User: What chemical problem does this site on an HU family DNA-binding protein pose for an antibody Fv?

Reply: Its helices and an adjoining loop mix positive, negative and small nonpolar side chains, so a binder must cover the greasy patches while accommodating both kinds of charge. The structures here are models, and every effect on binding is a prediction drawn from them.

User: Here are the sequences.

Target: MNRLELAEKIATQHDLSKAEAARILATITETIVTTVKKGGTVGIVGFGTFKQVSRAARSGFNPSKGTKIKIPASKVPKFVPGAGFKAAVDPKAAKRKAAK

Starting Fv: VH: DVQLQESGPSLVKPSQTLSLTCSVTGDTDKVRSVSWIRKFPGNRLEYMGYVESVGFAYYNPSLKSRISITRDTSKNQYYLDLNSVTTEDTATYYCANFQLEYWGQGTLVTVSA VL: DIVLTQSPATLSVTPGNSVSLSCRASQSVRKYLHWYQQKSHESPRLLIKFASTLESGIPSRFSGSGSGTDFTLSINSVETEDFGMYFCQQDQELLLTFGGGTKLEIK

Backbone model:
């Protein structure tokens, strides 16, 4: 399912035009991106959380050459799935945990 | 208030690429996606397509082989490239938000040898 | 593509009189029809959205009606500033389309 197909599903289920559904989906994706870019989070209970993850600059060591190296800081976006999403994808995991 | 402003060449030779820039200033939160529209001589309006801030673009099927709409969100700039132009591409070109509520002033582009 | 046919192509009116402009769609656009005014050397200006909702800042002498395929823009007591082009536009489909326009001119 691609972006346009997702927008058409929204349009059909909510009796919206295709253009309006596309605008709604654009608002959702842009809001998530701009919020996470600024270091904020977007949490949807049961679904998951969108956030930024940082790695600090650090020193490492090249054992082959015996020299220090520097690893620069970085930022990446991350989605952390909620428990509801995980259970929906793998219902057998919840059953295995309960048997213990 | 938000302002949209088209810029680029006013004269393009046939077979070349028409390249325009839409600059968005002021309350930029009101313009998250940019549409391109052109008005031909004789007052016919044609929707060309749009681009979202995340990079997804939709194109009028009649232009799909020749058109590219892109953006640089860090500059609040949106770009139109139309390849292989002919005299039939002579028009006033507008940028607007996705809902066509806010329009630029328009820029006339003439395609002539 | 959804074709929008506007009529008449030109409408001559004496200021103070009222007029109606027609837009007909080739298939249903439900309420997703909008009206624009464009004066000489200006950008299009949104007047009416969703067939009948007046845009903020637009004079109340403008009104819109219709749904599905037949739509009307009405101007009650035309003023001299109202002369120019009027376009309808649909966004029922992702490919937006415009009518051919109606020129409103002084009689």
């Amino acid at each position: 399912m691609n972006r346009l197909e997702l927008a058409e599903k929204i349009a059909t289920q909510h009796d919206l035009s295709k253009a309006e559904a596309a605008r709604i989906l654009a608002t959702i994706t842009e809001t998530i991106v701009t919020t996470v870019k600024k270091g904020g989070t977007v949490g949807i209970v049961g679904f998951g959380t969108f956030k930024q993850v940082s790695r600090a600059a650090r020193s490492g060591f090249n054992p082959s050459k015996g020299t220090k190296i520097k690893i620069p800081a970085s930022k990446v976006p991350k989605f952390v799935p909620g428990a509801g999403f995980k259970a929906a994808v793998d219902p057998k995991a919840a059953k295995r945990k309960a048997a213990k | 208030d938000v302002q949209l402003q088209e810029s680029g060449p006013s004269l393009v030779k046939p077979s070349q690429t028409l390249s325009l820039t839409c600059s968005v200033t002021g309350d930029t939160d009101k313009v998250r996606s940019v549409s391109w529209i052109r008005k031909f001589p004789g007052n016919r309006l044609e929707y060309m397509g749009y681009v979202e801030s995340v990079g997804f673009a939709y194109y009028n099927p009649s232009l799909k082989s020749r058109i590219s709409i892109t953006r640089d969100t860090s500059k609040n700039q949106y770009y139109l490239d139309l390849n292989s132009v002919t005299t039939e591409d002579t028009a006033t070109y507008y940028c607007a938000n996705f809902q066509l509520e806010y329009w630029g002033q328009g820029t006339l582009v003439t395609v002539s040898a | 593509d959804i074709v929008l046919t506007q009529s008449p192509a030109t409408l001559s009116v004496t200021p103070g009189n009222s007029v109606s402009l027609s837009c007909r769609a080739s298939q249903s656009v439900r309420k997703y029809l909008h009206w624009y005014q464009q004066k000489s050397h200006e950008s299009p200006r949104l007047l009416i959205k969703f067939a009948s909702t007046l845009e903020s800042g637009i004079p109340s002498r403008f009104s819109g009606s219709g749904s599905g395929t037949d739509f009307t823009l009405s101007i009650n007591s035309v003023e001299t500033e109202d002369f120019g082009m009027y376009f309808c536009q649909q966004d029922q489909e992702l490919l937006l389309t415009f009518g051919g326009g109606t020129k409103l001119e002084i009689k």

Reply: H: and L: mark the binder's heavy and light chains, numbered sequentially, and unprefixed residues are the target's. Each mutant is compared with the reference, the best design so far.

User: Should H:S53Q with L:Y32H be avoided?

Reply: Yes, predicted binding drops. Glutamine rests against E30 as serine does. Histidine reaches E20 but gives up tyrosine's contact with L16 and hydrogen bond to the S17 backbone, which may loosen the grip on the loop.

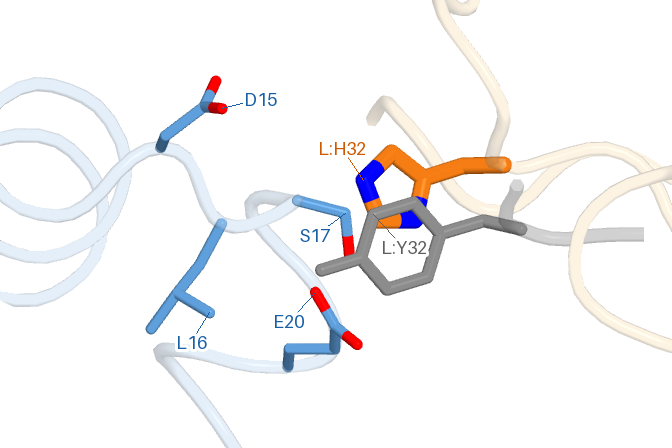
L:Y32H near D15, L16, S17 and E20, with the old side chain gray, the new one orange and target residues blue. These views use one predicted model apiece and draw its polar contacts as dashes; some don't hold up in repeat predictions, and the text doesn't count them.

User: Does H:F56M with L:R30Y reduce the hold on the target?

Reply: Yes, the predicted hold is greatly reduced. In the reference, H:F56 lies against R3 and L4, while L:R30 pairs with D15 and hydrogen-bonds to the loop backbone. The mutant cannot be placed reliably, so the cause is uncertain.

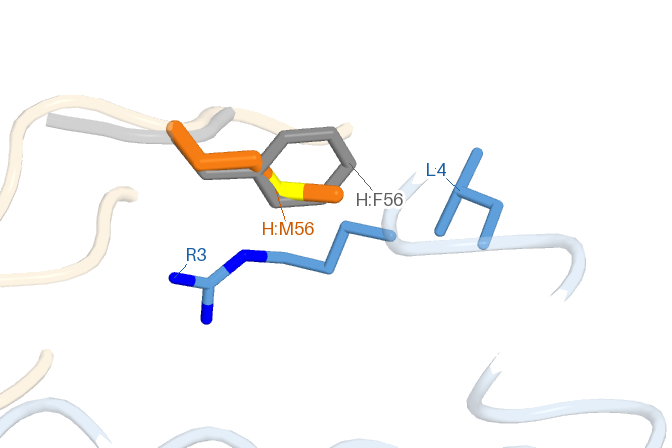
H:F56M beside R3 and L4.

User: Is H:F56Y with H:F98W predicted to strengthen or weaken binding?

Reply: Neither; it stays about the same. Tyrosine keeps R3 and L4 covered, and the larger tryptophan adds A26 to phenylalanine's contacts with A22 and R23, without evident benefit.

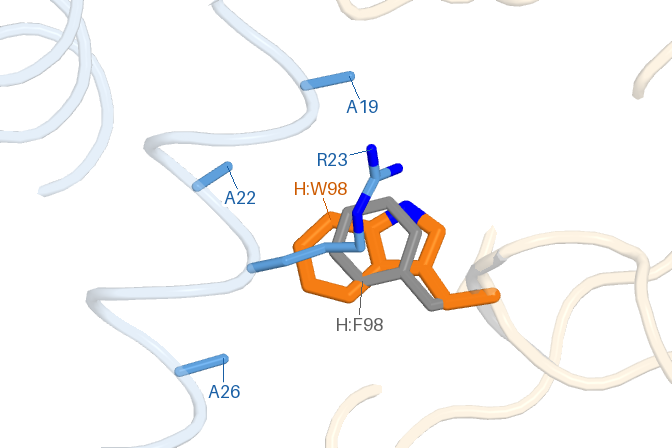
H:F98W among A19, A22, R23 and A26.

User: Does H:S53T with H:F56Q retain less affinity than the reference?

Reply: Yes, less is predicted. Threonine gains a backbone hydrogen bond to E30, but glutamine touches only R3. Losing nonpolar contact with L4 may be the cost.

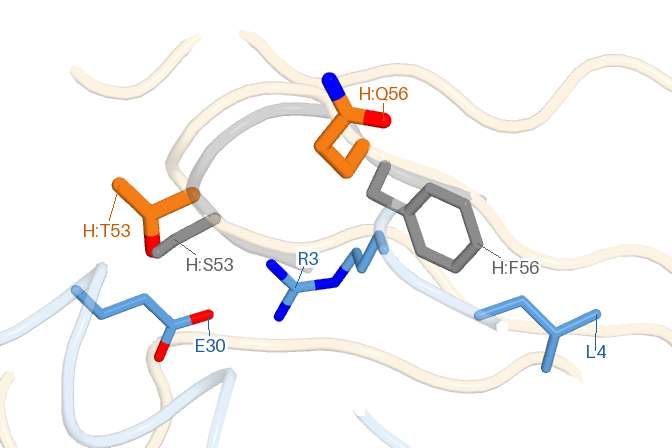
H:S53T and H:F56Q with R3, L4 and E30.

User: Is H:Q99L with L:E93A a weaker or stronger partner?

Reply: Weaker, the model suggests. H:Q99 normally meets R23, and L:E93 forms a salt bridge with K18 that alanine cannot make. That loss could matter, but the mutant's pose is too uncertain to tell.

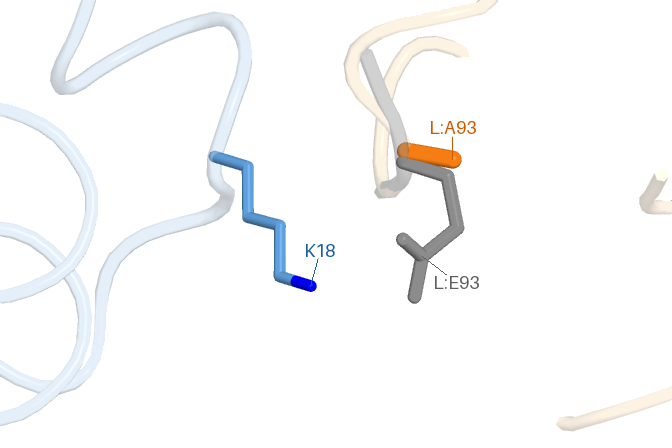
L:E93A beside K18.

User: Any binding benefit from H:R32T with H:F56H?

Reply: None; the pair is a predicted liability. Threonine hydrogen-bonds to E30 where arginine leans against it, and histidine still meets R3 and L4. These contacts leave the drop unexplained.

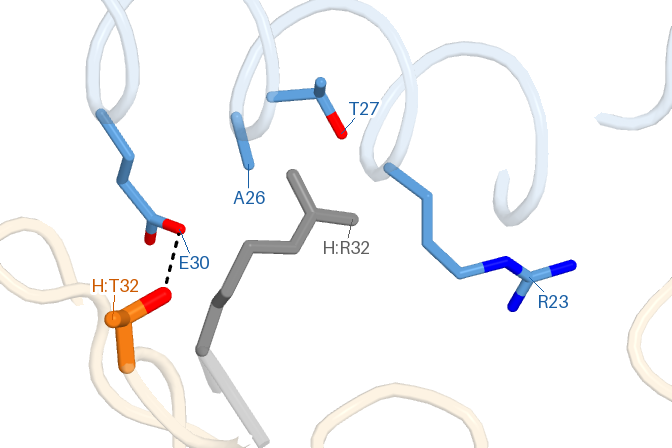
H:R32T near R23, A26, T27 and E30.

User: Should L:R30M with L:Y32F be avoided?

Reply: Yes, modelled binding falls. Methionine only grazes D15, losing arginine's salt bridge and hydrogen bonds. Phenylalanine still covers L16 and S17 but lacks the hydroxyl that bonds to the backbone. The loop thus loses polar partners at both positions.

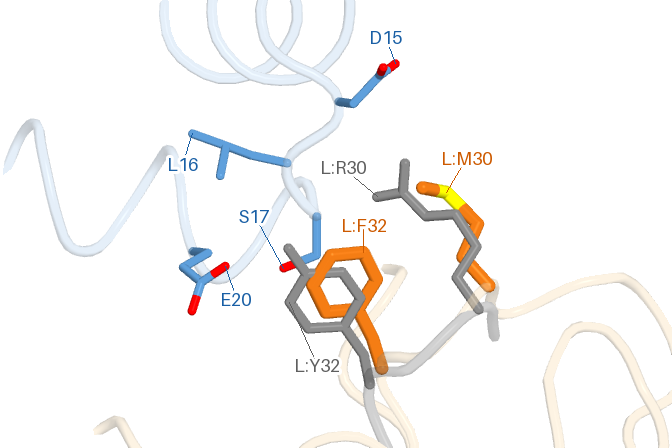
L:R30M and L:Y32F along D15, L16, S17 and E20.

User: Does H:S33N with H:Y50T loosen the hold?

Reply: No, the predicted hold is about unchanged. The original residues merely brush A26 and A22, respectively. Asparagine adds a hydrogen bond to E30, while threonine makes no lasting contact.

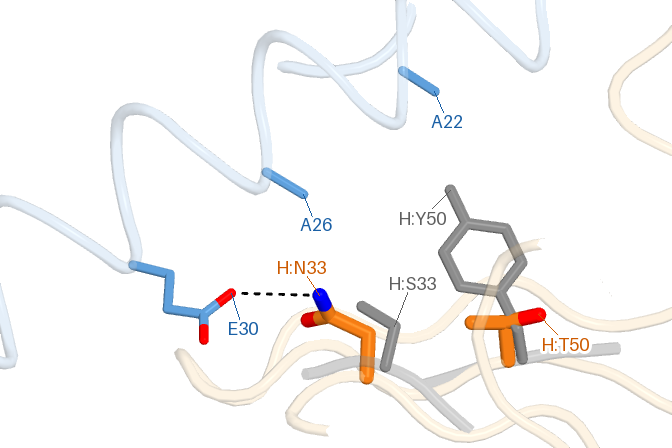
H:S33N and H:Y50T near A22, A26 and E30.

User: Would H:E52I with L:Q92W strengthen or weaken binding?

Reply: It is predicted to weaken it. Isoleucine keeps contact with A26 but forfeits the salt bridge to R3, which finds other hydrogen-bond partners. Tryptophan adds L16, yet L:R30 loses its bond to that residue's backbone. Either substitution could be responsible.

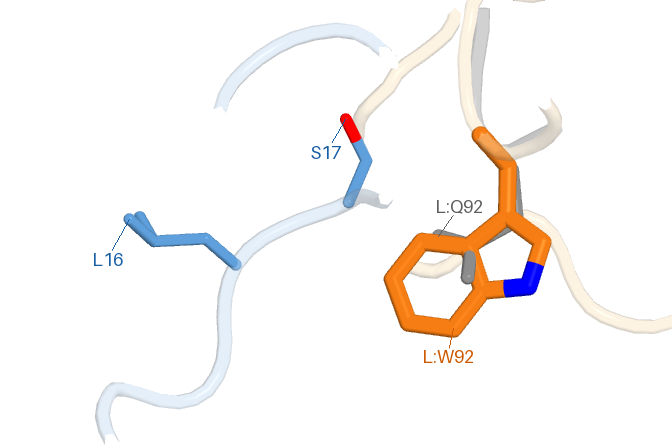
L:Q92W beside L16 and S17.

User: Does H:S33D with L:Q92Y retain less affinity?

Reply: Yes, by prediction. Aspartate puts a negative charge near E30, probably repelling it. Tyrosine preserves glutamine's contact with S17 and backbone bond to K18, but L:R30 again loses its bond to L16, and L:D91 leaves A19.

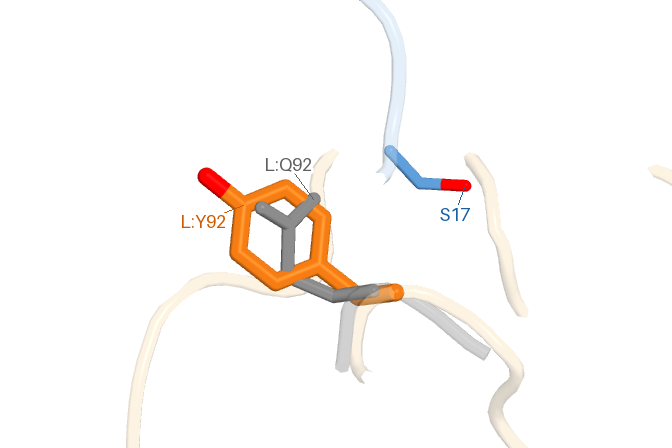
L:Q92Y beside S17.

User: Is L:R30N with L:Y32W a weaker or stronger partner?

Reply: Apparently neither, as modelled. Asparagine hardly reaches D15, and tryptophan covers L16 and S17 without tyrosine's hydrogen bond. Those polar links are therefore not indispensable; perhaps the broader ring compensates.

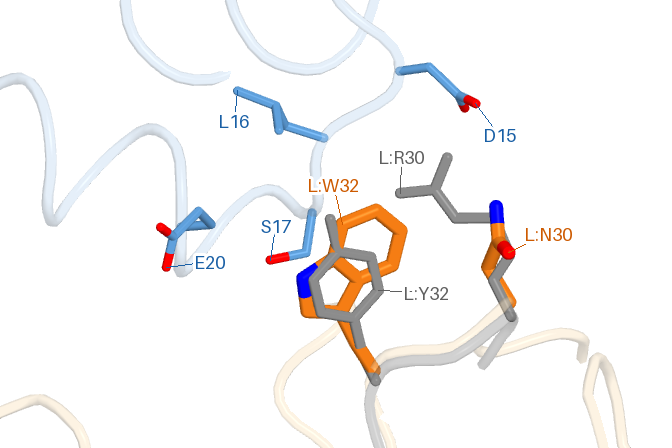
L:R30N and L:Y32W along D15, L16, S17 and E20.

User: Any benefit from L:Y32W with L:Q92I?

Reply: No predicted benefit, and no harm. Tryptophan trades the S17 hydrogen bond for contact with E20. Isoleucine still touches S17 and keeps the bond to K18, which uses only backbone atoms.

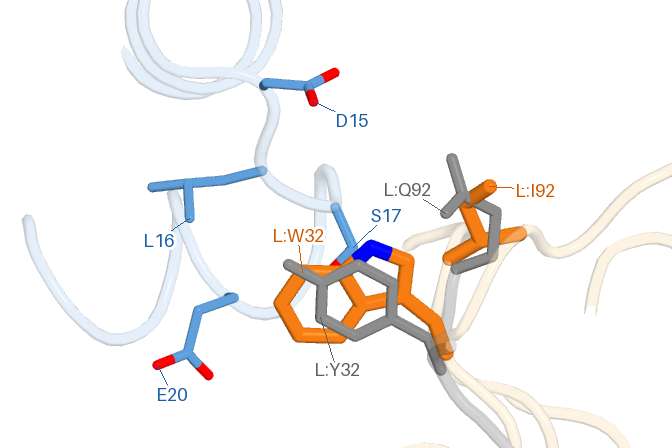
L:Y32W and L:Q92I near D15, L16, S17 and E20.

User: Should H:S53Y with L:L94I be avoided?

Reply: No, it boosts predicted binding and becomes the reference. Where serine touches only E30, tyrosine extends along the helix to V33 and T34. Isoleucine meets K18 in place of L4 and A19, while H:R32 picks up T34, H:Y58 L4, and H:F98 A26. Wider helix coverage plausibly helps, though the substitutions share the credit.

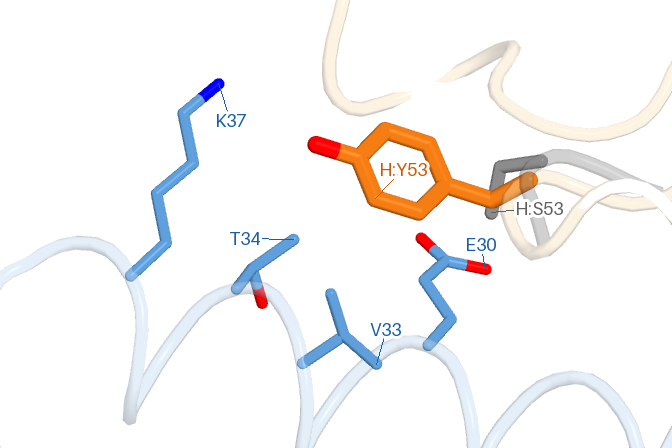
H:S53Y near E30, V33, T34 and K37.

User: Does adding H:F98M and H:Q99A reduce the hold?

Reply: No, the predicted hold becomes firmer, and this mutant is now the reference. Methionine spans A22, R23 and A26, where phenylalanine now reaches only the latter two, and alanine still touches R23. The gain comes despite H:R32 losing a salt bridge to E30 and H:Y58 leaving L4. Tryptophan at H:98 touches the same three residues without a gain, so a flexible fit or the smaller neighbor may matter more than reach.

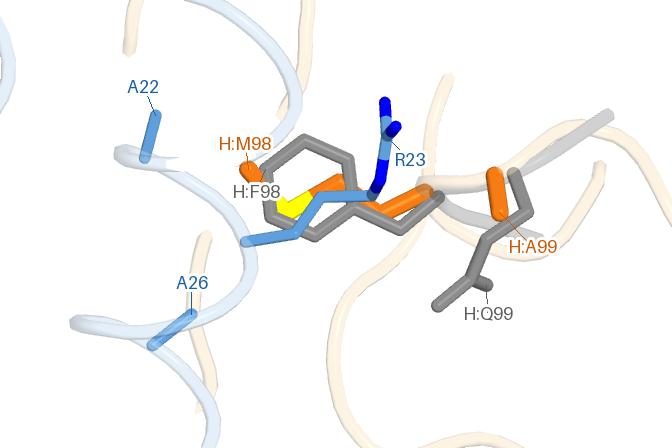
H:F98M and H:Q99A against A22, R23 and A26.

User: Is H:Y53S with L:I94L predicted to strengthen or weaken binding?

Reply: To weaken it, so the reference stands. Serine makes a backbone hydrogen bond to E30 but abandons V33 and T34, and H:V54 loses T29. Leucine regains L4 while keeping K18. Reverting both supports the pair's value without separating their contributions.

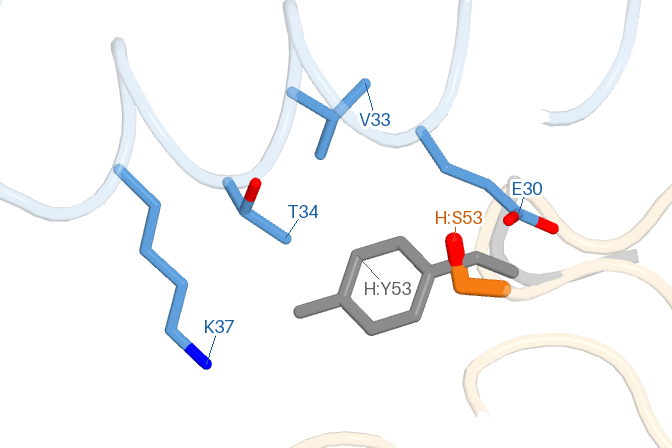
H:Y53S near E30, V33, T34 and K37.

User: Which design is best overall?

Reply: The one carrying H:S53Y, H:F98M, H:Q99A and L:L94I. Its predicted binding is far better than the start's, with moderate confidence in the modelled interface.

Final Fv: VH: DVQLQESGPSLVKPSQTLSLTCSVTGDTDKVRSVSWIRKFPGNRLEYMGYVEYVGFAYYNPSLKSRISITRDTSKNQYYLDLNSVTTEDTATYYCANMALEYWGQGTLVTVSA VL: DIVLTQSPATLSVTPGNSVSLSCRASQSVRKYLHWYQQKSHESPRLLIKFASTLESGIPSRFSGSGSGTDFTLSINSVETEDFGMYFCQQDQEILLTFGGGTKLEIK

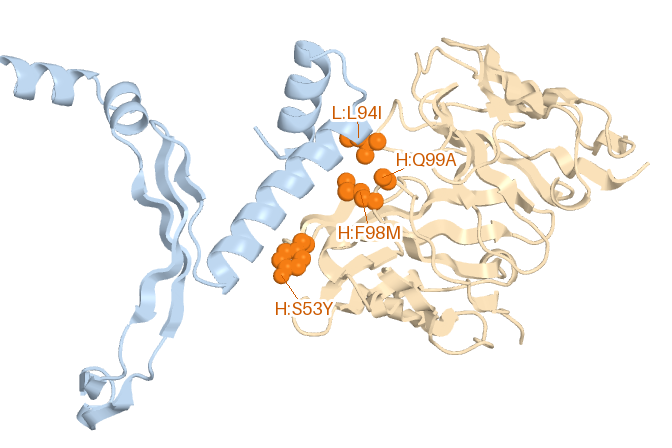
The whole final complex, with the target pale blue, the binder pale orange and side chains that differ from the start as orange spheres.

User: What does this target want from a binder?

Reply: The predictions favor broad packing along the helix: tyrosine at H:53 over E30, V33 and T34, and methionine at H:98 with alanine at H:99 around A22, R23 and A26. Isoleucine at L:94 meets K18, phenylalanine or tyrosine at H:56 covers R3 and L4, and tyrosine or tryptophan at L:32 covers L16 and S17.

Around these, the favored design keeps acidic H:E52, L:D91 and L:E93 opposite R3, R23 and K18. L:R30 pairs with D15, though asparagine is tolerated alongside L:W32.

The predictions discourage an acid at H:33, large rings at L:92, smaller or more polar replacements for H:F56, and removing the charge at H:52 or L:93. Each warning comes from paired substitutions, so it remains an inference.